A nanobody against dynein axonemal light chain 1

A leucine in a strand of dynein axonemal light chain 1 offers a binder both a backbone to hydrogen bond with and a greasy side chain to lean on, and our nanobody starts out using both. Every structure and binding outcome described here comes from a computational prediction, not from a measurement.

Target sequence: MAKATTIKEALARWEEKASQKPSEAKEIKLYAQIPPIEKMDASLSMLANCEKLSLSTNCIEKIANLNGLKNLRILSLGRNNIKNLNGLVPQ

Starting nanobody: QLQLVESGGGLVQAGGSLRLSCTASGSTDFMGWFRQGPGKEREFVAVIDWSDGEIYYVDSVKGRFTISRDNAKNTLYLQMNSLKSEDTAVYYCAALGSSGSDLVLYWGKGTRVTVSS

Predicted starting complex, target first:
């Protein structure tokens, strides 16, 4: 059974290629991970300086864990499995 | 790309009122307000949810804040009454835009609200 790529794993791949710490980056592209990302987990909170984040072309179902993205201006979520925007409203 | 311009922030005494505005560069199906207080994470304040058409508020502002929308002007409003010092924050307008098959959530640069005691 293929295991989804976690946000932490995707960021590790990104950091290796970009030679830049995710916590310092203003733009981070995590689209089209293989295997796809399925969850927006708390690791997103490490992206304190990120202004543009792409999570497009994954298998995310719920928007979650945006609170730590204090500089976020643009979030790309196309080509996922998003069913509603309830994750923007606190539970 | 969808552009959002907030205005209406400022300095106000506790118990006072402010009205925030956010004008979008195009039509959107979702608009809301978030805020970030000093040393805090960005938090939800109010939204008009496109998926079910309902209006939601965070509990701490219910009865004091009113979200409203003028679709003809692509403008979102937040009427803030009975302001408290804990309402001090940068207030961000948020909206949903579409570009082909992409779903993009946008936030503006924010407008600062300071509530003095």
């Amino acid at each position: 059974m293929a295991k989804a790529t976690t946000i932490k794993e995707a960021l590790a791949r990104w950091e290796e290629k970009a030679s830049q710490k995710p916590s310092e980056a203003k733009e981070i592209k995590l689209y089209a991970q293989i295997p796809p990302i399925e969850k927006m987990d708390a690791s997103l909170s490490m992206l304190a300086n990120c202004e543009k984040l792409s999570l497009s072309t994954n298998c995310i179902e719920k928007i979650a864990n945006l609170n730590g993205l204090k500089n976020l201006r643009i979030l790309s979520l196309g080509r996922n499995n998003i069913k509603n925007l309830n994750g923007l409203v606190p539970q | 790309q969808l552009q959002l311009v907030e205005s209406g922030g400022g300095l106000v005494q506790a118990g006072g009122s402010l009205r925030l505005s956010c004008t979008a560069s195009g039509s959107t199906d979702f608009m809301g307000w978030f805020r970030q207080g000093p040393g805090k994470e960005r938090e939800f304040v109010a939204v008009i949810d496109w998926s079910d058409g309902e209006i939601y508020y965070v509990d701490s502002v219910k009865g004091r804040f009113t979200i409203s929308r003028d679709n003809a002007k692509n403008t979102l409003y937040l009427q803030m009454n009975s302001l408290k010092s804990e309402d001090t924050a940068v207030y961000y307008c948020a909206a949903l835009g579409s570009s082909g098959s992409d779903l993009v959530l946008y936030w503006g640069k924010g407008t600062r609200v300071t509530v003095s005691s």

Numbering is sequential along each chain and follows no antibody scheme. The end of the binder's CDR3 loop lies along the target strand, with Leu103, Leu105 and Trp107 making backbone hydrogen bonds to target Leu77 and Gly78, Leu75, and Arg73, respectively. From the binder's framework, Phe34, Phe44, Trp50 and Tyr56 cover a hydrophobic patch formed by target Leu85, Leu88, Val89 and Pro90. This design is the first running best, and all changes are made in the binder.

The first mutant changes serine 101 to threonine and leucine 103 to valine, and it underperforms the start in silico. Ser101 only grazes target Gly78 and Arg79, whereas Leu103 both pairs with the target backbone and rests on target Leu77. The mutant cannot be placed reliably on the target. The shorter valine may fail to reach, though the two changes cannot be separated.

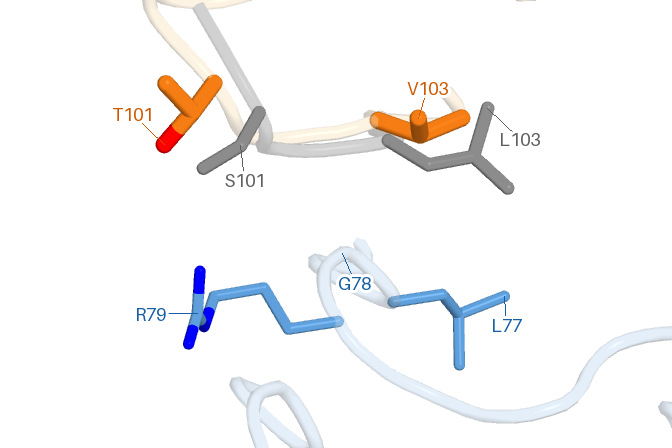
Leucine 103 to valine and serine 101 to threonine, with old side chains gray, new ones orange, and target Leu77, Gly78 and Arg79 blue. Each close-up shows one of several predicted models, with close polar atoms joined by dashes; the description keeps to bonds found in a majority of the models.

Changing valine 47 to isoleucine, leucine 96 to phenylalanine and tyrosine 106 to phenylalanine is predicted to impair binding. Beforehand, Val47 brushes target Val89, Leu96 has no stable partner, and Tyr106 lies against target Ile74. No dependable complex emerges afterwards, so the contacts do not explain why such conservative changes hurt.

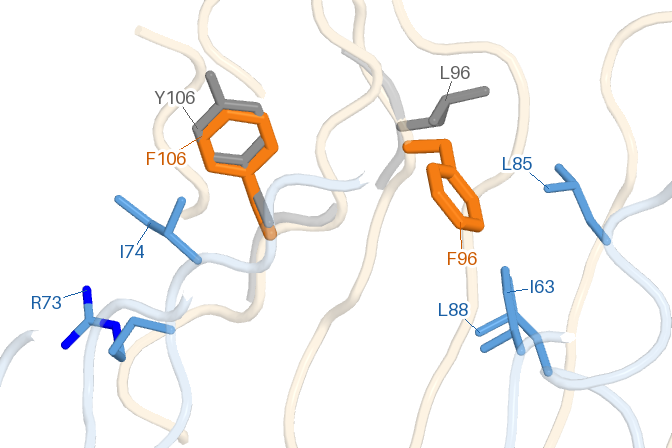
Tyrosine 106 and leucine 96, each to phenylalanine, with target Arg73, Ile74, Leu85 and Leu88.

Threonine 28 to leucine with serine 101 to tyrosine gives a better predicted binder, which becomes the running best. Neither new side chain holds a steady contact, so any benefit looks indirect. Binder Asp102 now packs against target Ser76, while Trp50 leaves target Leu85 and Leu103 loses its packing on target Leu77. A small resettling of CDR3 is one possible reading.

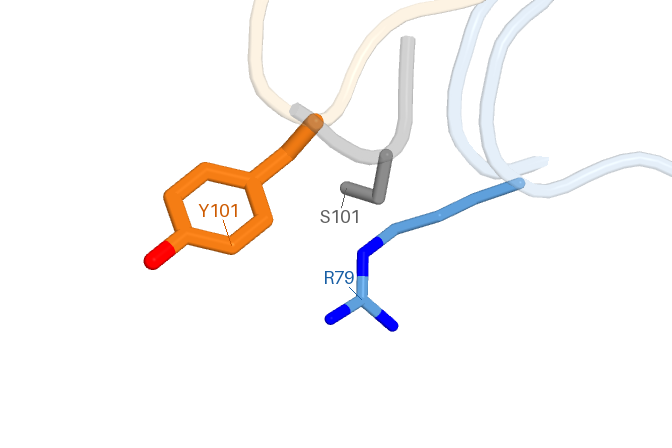
Serine 101 to tyrosine, with target Arg79.

A mutant with aspartate 102 to isoleucine, leucine 103 to asparagine and leucine 105 to phenylalanine is expected to reduce affinity sharply. In the running best, Asp102 hydrogen bonds to target Ser76 and the backbone of target Gly78, and both leucines pair with the target backbone. The mutant has no trustworthy pose. Isoleucine cannot make the aspartate's side-chain bonds, asparagine is polar, and phenylalanine may crowd target Leu75, so any of them could contribute.

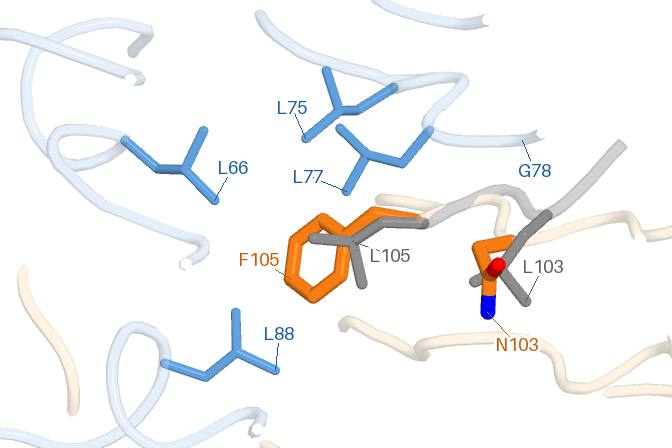
Leucine 105 to phenylalanine and leucine 103 to asparagine, with target Leu75, Leu77, Gly78 and Leu88.

Phenylalanine 30 to leucine, valine 104 to threonine and tyrosine 106 to arginine together leave predicted binding about level. Leu30 keeps the contact with target Leu85 and adds target Leu88, Thr104 settles on target Ser76 where valine only skimmed the strand, and Arg106 takes over the packing on target Ile74, presumably through its aliphatic stem. The extra contacts bring no net gain, and the changes are not kept.

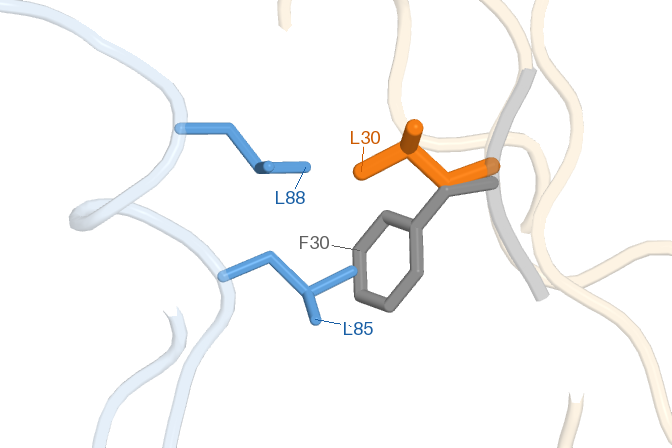
Phenylalanine 30 to leucine, with target Leu85 and Leu88.

With serine 51 to alanine and valine 104 to threonine, the nanobody is a far poorer predicted binder. Ser51 has no steady target contact, Val104 only brushes target Ile74, Leu75 and Ser76, and the mutant's placement is uncertain. Since Thr104 was tolerated in the previous combination, the lost serine hydroxyl may matter to the shape of CDR2, but the contacts cannot show this.

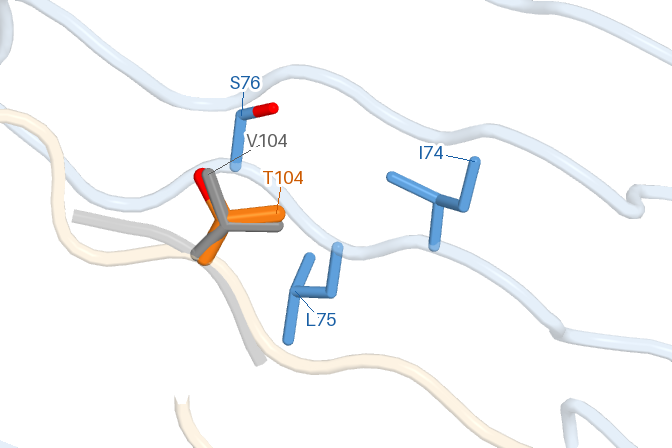
Valine 104 to threonine, with target Ile74, Leu75 and Ser76.

Pairing aspartate 52 to serine with valine 104 to threonine underperforms badly in silico. Position 52 stays off the target, and Thr104 touches the strand as lightly as valine did. Elsewhere, Asp102 loses its hydrogen bond and packing with target Ser76, and Phe44 leaves target Leu88. New packing of Leu103 on target Leu77 and Leu105 on target Leu88 apparently does not compensate.

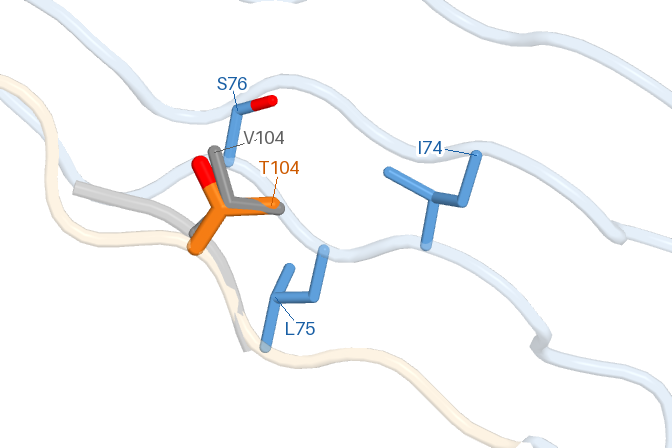
Valine 104 to threonine beside target Ile74, Leu75 and Ser76.

Aspartate 102 to glutamine plus tyrosine 106 to lysine is predicted to impair binding severely. Gln102 merely grazes target Gly78, giving up the aspartate's hydrogen bonds to it and to target Ser76. Lys106 skims target Arg73 and Ile74, where the ring had packed on the isoleucine. Leu103 gains target Leu77 and Phe44 loses target Leu88. Loosening the grip at both ends of the paired segment is a plausible cause.

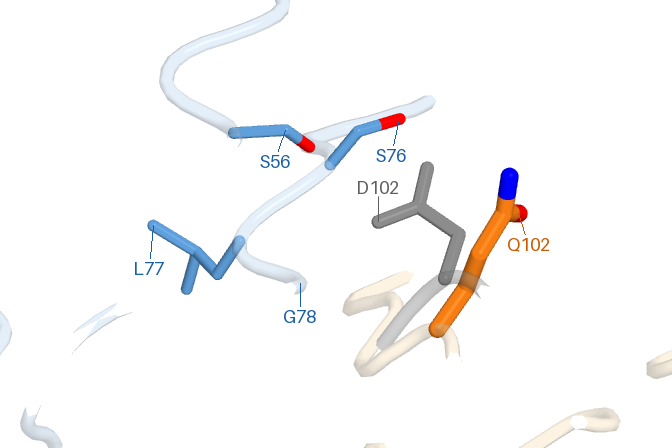
Aspartate 102 to glutamine, with target Ser56, Ser76, Leu77 and Gly78.

Changing phenylalanine 30 to tryptophan and leucine 105 to valine makes a much poorer predicted binder. Phe30 had rested on target Leu85 and Leu105 on target Leu75, and no reliable arrangement replaces theirs. Valine generally suits a strand, so I would suspect its shorter reach, or else the bulk of the tryptophan.

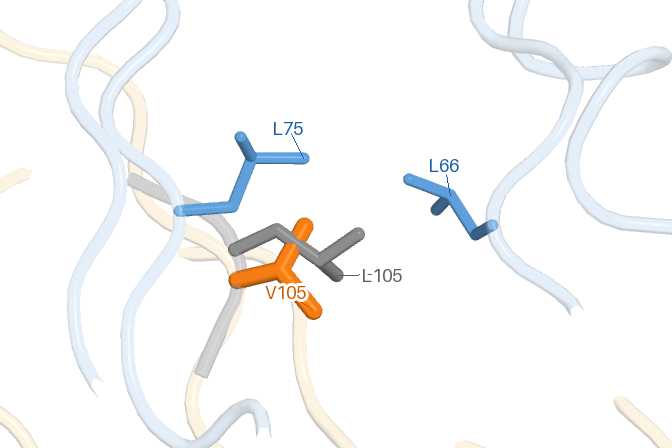
Leucine 105 to valine, with target Leu66 and Leu75.

The combination of phenylalanine 30 to leucine, isoleucine 55 to threonine and valine 104 to threonine is expected to reduce affinity greatly. Of the old residues only Phe30 packs firmly, on target Leu85, and the mutant finds no convincing pose. Leu30 and Thr104 were tolerated alongside Arg106, which casts some suspicion on Thr55, although Ile55 has no steady target contact to lose.

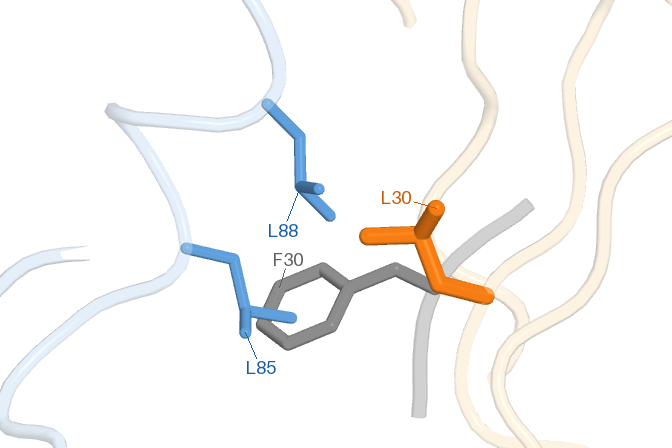
Phenylalanine 30 to leucine beside target Leu85 and Leu88.

Valine 47 to tryptophan with aspartate 102 to histidine underperforms the running best by a wide margin in silico. Val47 makes no lasting contact here, while Asp102 bonds to target Ser76 and Gly78. The new complex is too uncertain to read. Histidine may be a poor substitute for the small carboxylate, or tryptophan may not fit the framework.

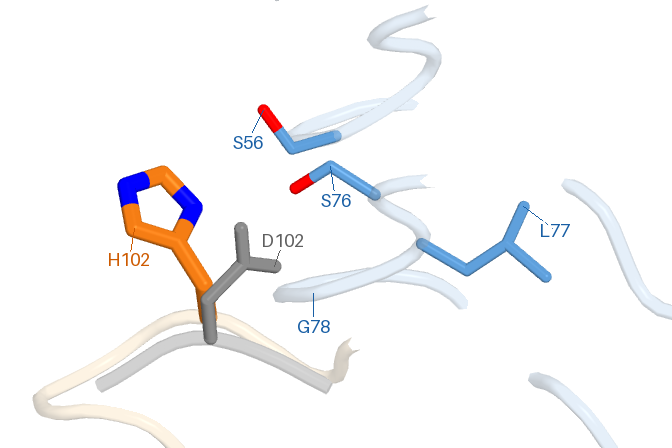
Aspartate 102 to histidine, with target Ser56, Ser76, Leu77 and Gly78.

A mutant carrying phenylalanine 30 to leucine, aspartate 49 to tyrosine and valine 104 to threonine is a poorer predicted binder. Leu30 reaches target Leu85 and Leu88, Tyr49 packs on target Leu85 where aspartate hardly touched, and position 104 stays peripheral. Leu103 and Leu105 gain hydrophobic contacts too. However, Asp102 lets go of target Ser76 and Gly78, a loss that may outweigh the added packing.

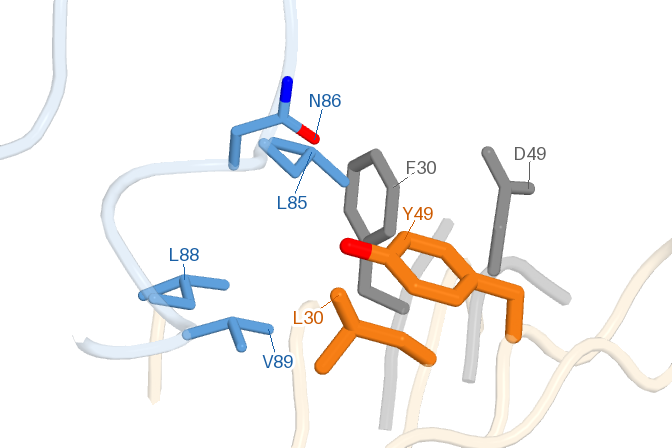
Phenylalanine 30 to leucine and aspartate 49 to tyrosine, with target Leu85, Asn86, Leu88 and Val89.

Phenylalanine 30 to leucine, isoleucine 55 to threonine and glycine 97 to aspartate are together predicted to impair binding heavily. Leu30 now only brushes target Leu85, and positions 55 and 97 remain off the target. Phe44, Tyr56 and Asp102 lose their packing on target Leu88, Val89 and Ser76, respectively. Although Leu103, Leu105 and Lys109 gain contacts, the framework seems to sit less well on the hydrophobic patch.

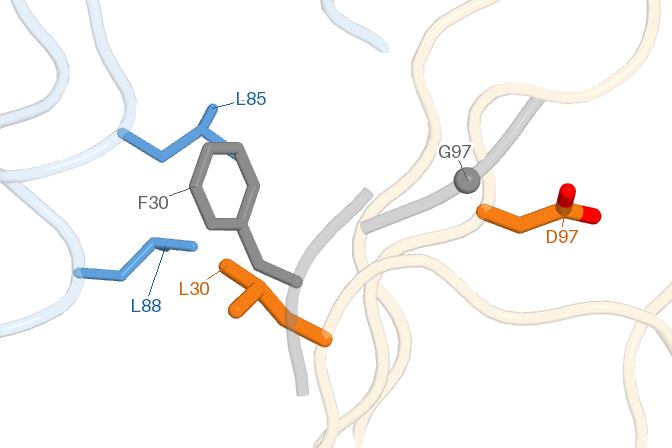
Phenylalanine 30 to leucine and glycine 97 to aspartate, with target Leu85 and Leu88.

Changing both aspartate 29 and phenylalanine 30 to leucine is expected to reduce affinity. Position 29 has no steady partner before or after, and Leu30 adds target Leu88 to its contact with target Leu85. Meanwhile Phe44 loses that same Leu88 and Asp102 stops packing on target Ser76, so the new contact may be an unprofitable trade.

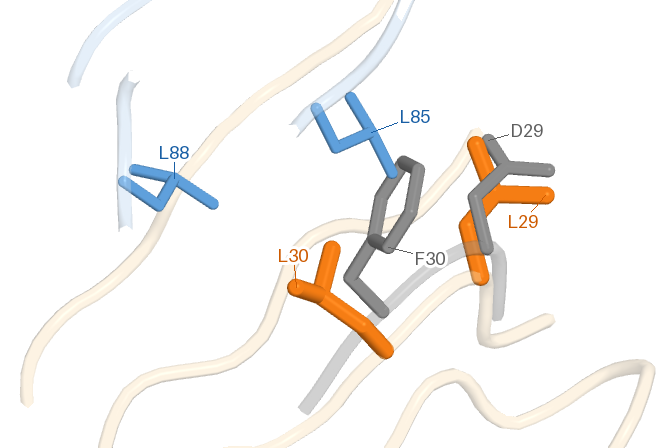
Phenylalanine 30 and aspartate 29, each to leucine, with target Leu85 and Leu88.

The mutant with phenylalanine 30 to leucine, glycine 97 to tyrosine and tyrosine 106 to valine outperforms the running best in silico and replaces it. The changed residues hardly explain this: Leu30 stays on target Leu85, Tyr97 has no steady contact, and Val106 only grazes target Arg73 and Ile74. Elsewhere Gln1, Tyr101 and Leu103 gain packing on target Ile74, Arg79 and Leu77, respectively, while Phe44 leaves target Leu88 and Leu103 loses its backbone bond to target Gly78. Replacing a flexible glycine may steady CDR3, but no mutant tests that alone.

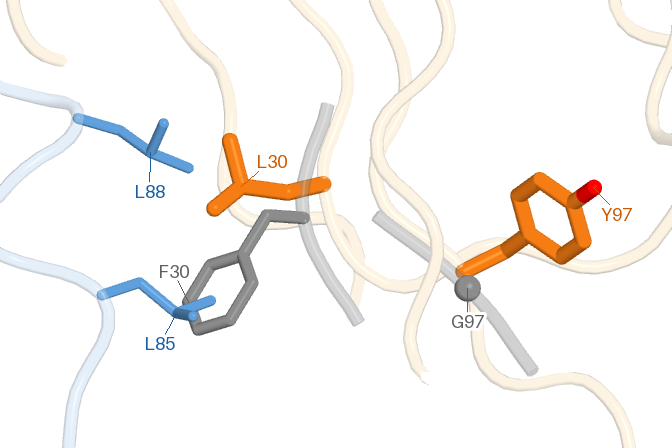
Phenylalanine 30 to leucine and glycine 97 to tyrosine, with target Leu85 and Leu88.

On that background, aspartate 29 to isoleucine with aspartate 49 to phenylalanine is expected to enhance affinity, and both are carried forward. Neither aspartate had a stable target contact. Now Phe49 packs on target Leu85 and Ile29 touches it lightly. Leu105 adds target Leu88, while Gln1 leaves target Ile74 and Trp107 leaves target Leu66. Nonpolar side chains probably suit this greasy patch better than carboxylates, though context must matter, since Tyr49 and Leu29 each appeared in a poorer mutant.

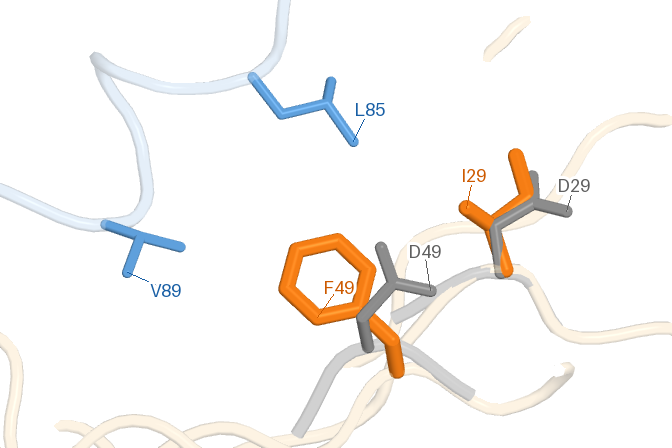
Aspartate 49 to phenylalanine and aspartate 29 to isoleucine, with target Leu85 and Val89.

Leucine 103 to glutamine, leucine 105 to tyrosine and valine 106 to aspartate yield a far poorer predicted binder. Leu103 had packed on target Leu77 and Leu105 on target Leu75 and Leu88, with Val106 just touching target Arg73. The mutant cannot be positioned with confidence. Each change brings a polar group to a largely hydrophobic seam, where burying it is likely to be costly.

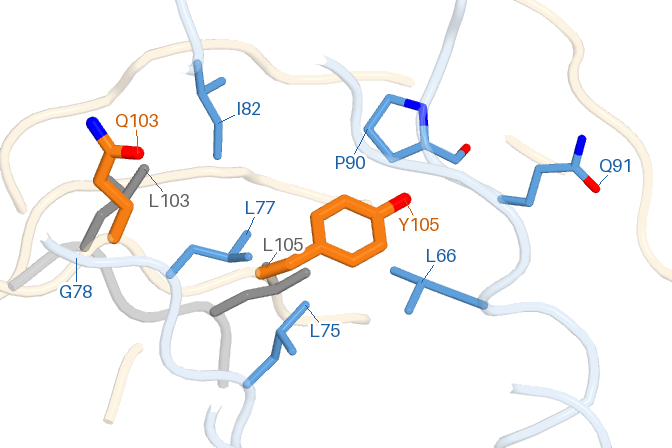
Leucine 105 to tyrosine and leucine 103 to glutamine, with target residues including Leu66, Leu75, Leu77 and Ile82.

Methionine 31 to glutamine, valine 104 to threonine and valine 106 to tyrosine are together predicted to improve binding, and all are kept. The restored Tyr106 packs on target Ile74, while Gln31 stays off the target and Thr104 only skims the strand, now including target Ser76. Leu103 regains its backbone bond to target Gly78 as Asp102 loses its own bond there. The returning ring is the most visible explanation, though its effect is not isolated.

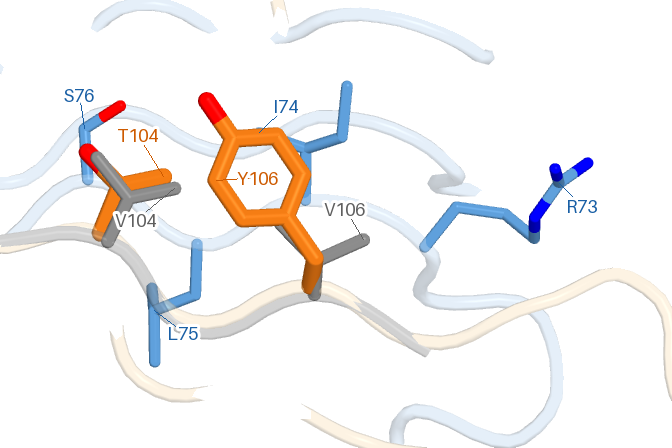
Valine 104 to threonine and valine 106 to tyrosine, with target Arg73, Ile74, Leu75 and Ser76.

That mutant is the overall best, a far better predicted binder than the start, with a confidently modelled interface. It differs from the start by Leu28, Ile29, Leu30, Gln31, Phe49, Tyr97, Tyr101 and Thr104.

Final nanobody: QLQLVESGGGLVQAGGSLRLSCTASGSLILQGWFRQGPGKEREFVAVIFWSDGEIYYVDSVKGRFTISRDNAKNTLYLQMNSLKSEDTAVYYCAALYSSGYDLTLYWGKGTRVTVSS

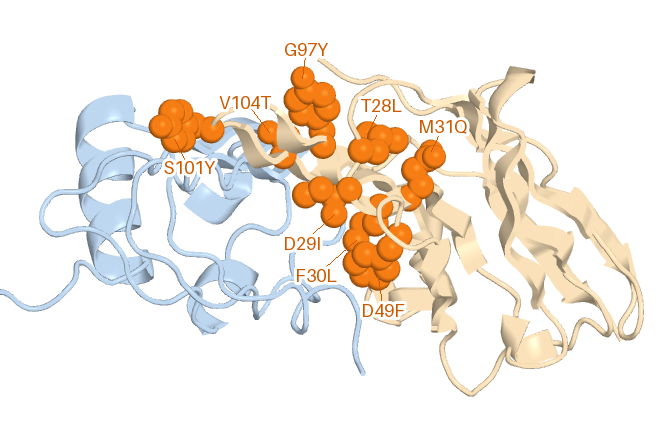
The whole final complex, with the target pale blue, the binder pale orange, and side chains that differ from the start as orange spheres.

The predictions favor a binder whose CDR3 runs along the target backbone, with positions 101, 103, 105 and 107 pairing with target Arg79, Leu77 and Gly78, Leu75, and Arg73. They favor leucine at 103 and 105, packed against the target's own leucines, and the best design has aromatic rings at 101, 106 and 107, lying on target Arg79, Ile74, and Leu72 and Arg73. Position 106 is more forgiving than the leucines, having accepted arginine and valine in some combinations.

Beside the strand, the favored design covers target Leu85, Leu88, Val89 and Pro90 with hydrophobic side chains: Phe34, Phe44, Val47, Tyr56, Leu96 and Phe49, which ends up on target Val89. Polar binder residues Gln36, Glu41 and Arg42 meet the target loop around Asn67 and Lys70.

The predictions disfavor shorter, polar or aromatic replacements for the CDR3 leucines at 103 and 105. They also disfavor every mutant that replaces Asp102, even though it is not a main contact in the final complex, and every one that alters Ser51, Asp52 or Ile55 in CDR2. All of these changes came with others, so they are cautions about combinations. Added hydrophobic contact is not enough by itself, since several mutants gain it, lose contacts elsewhere, and end up as poorer predicted binders.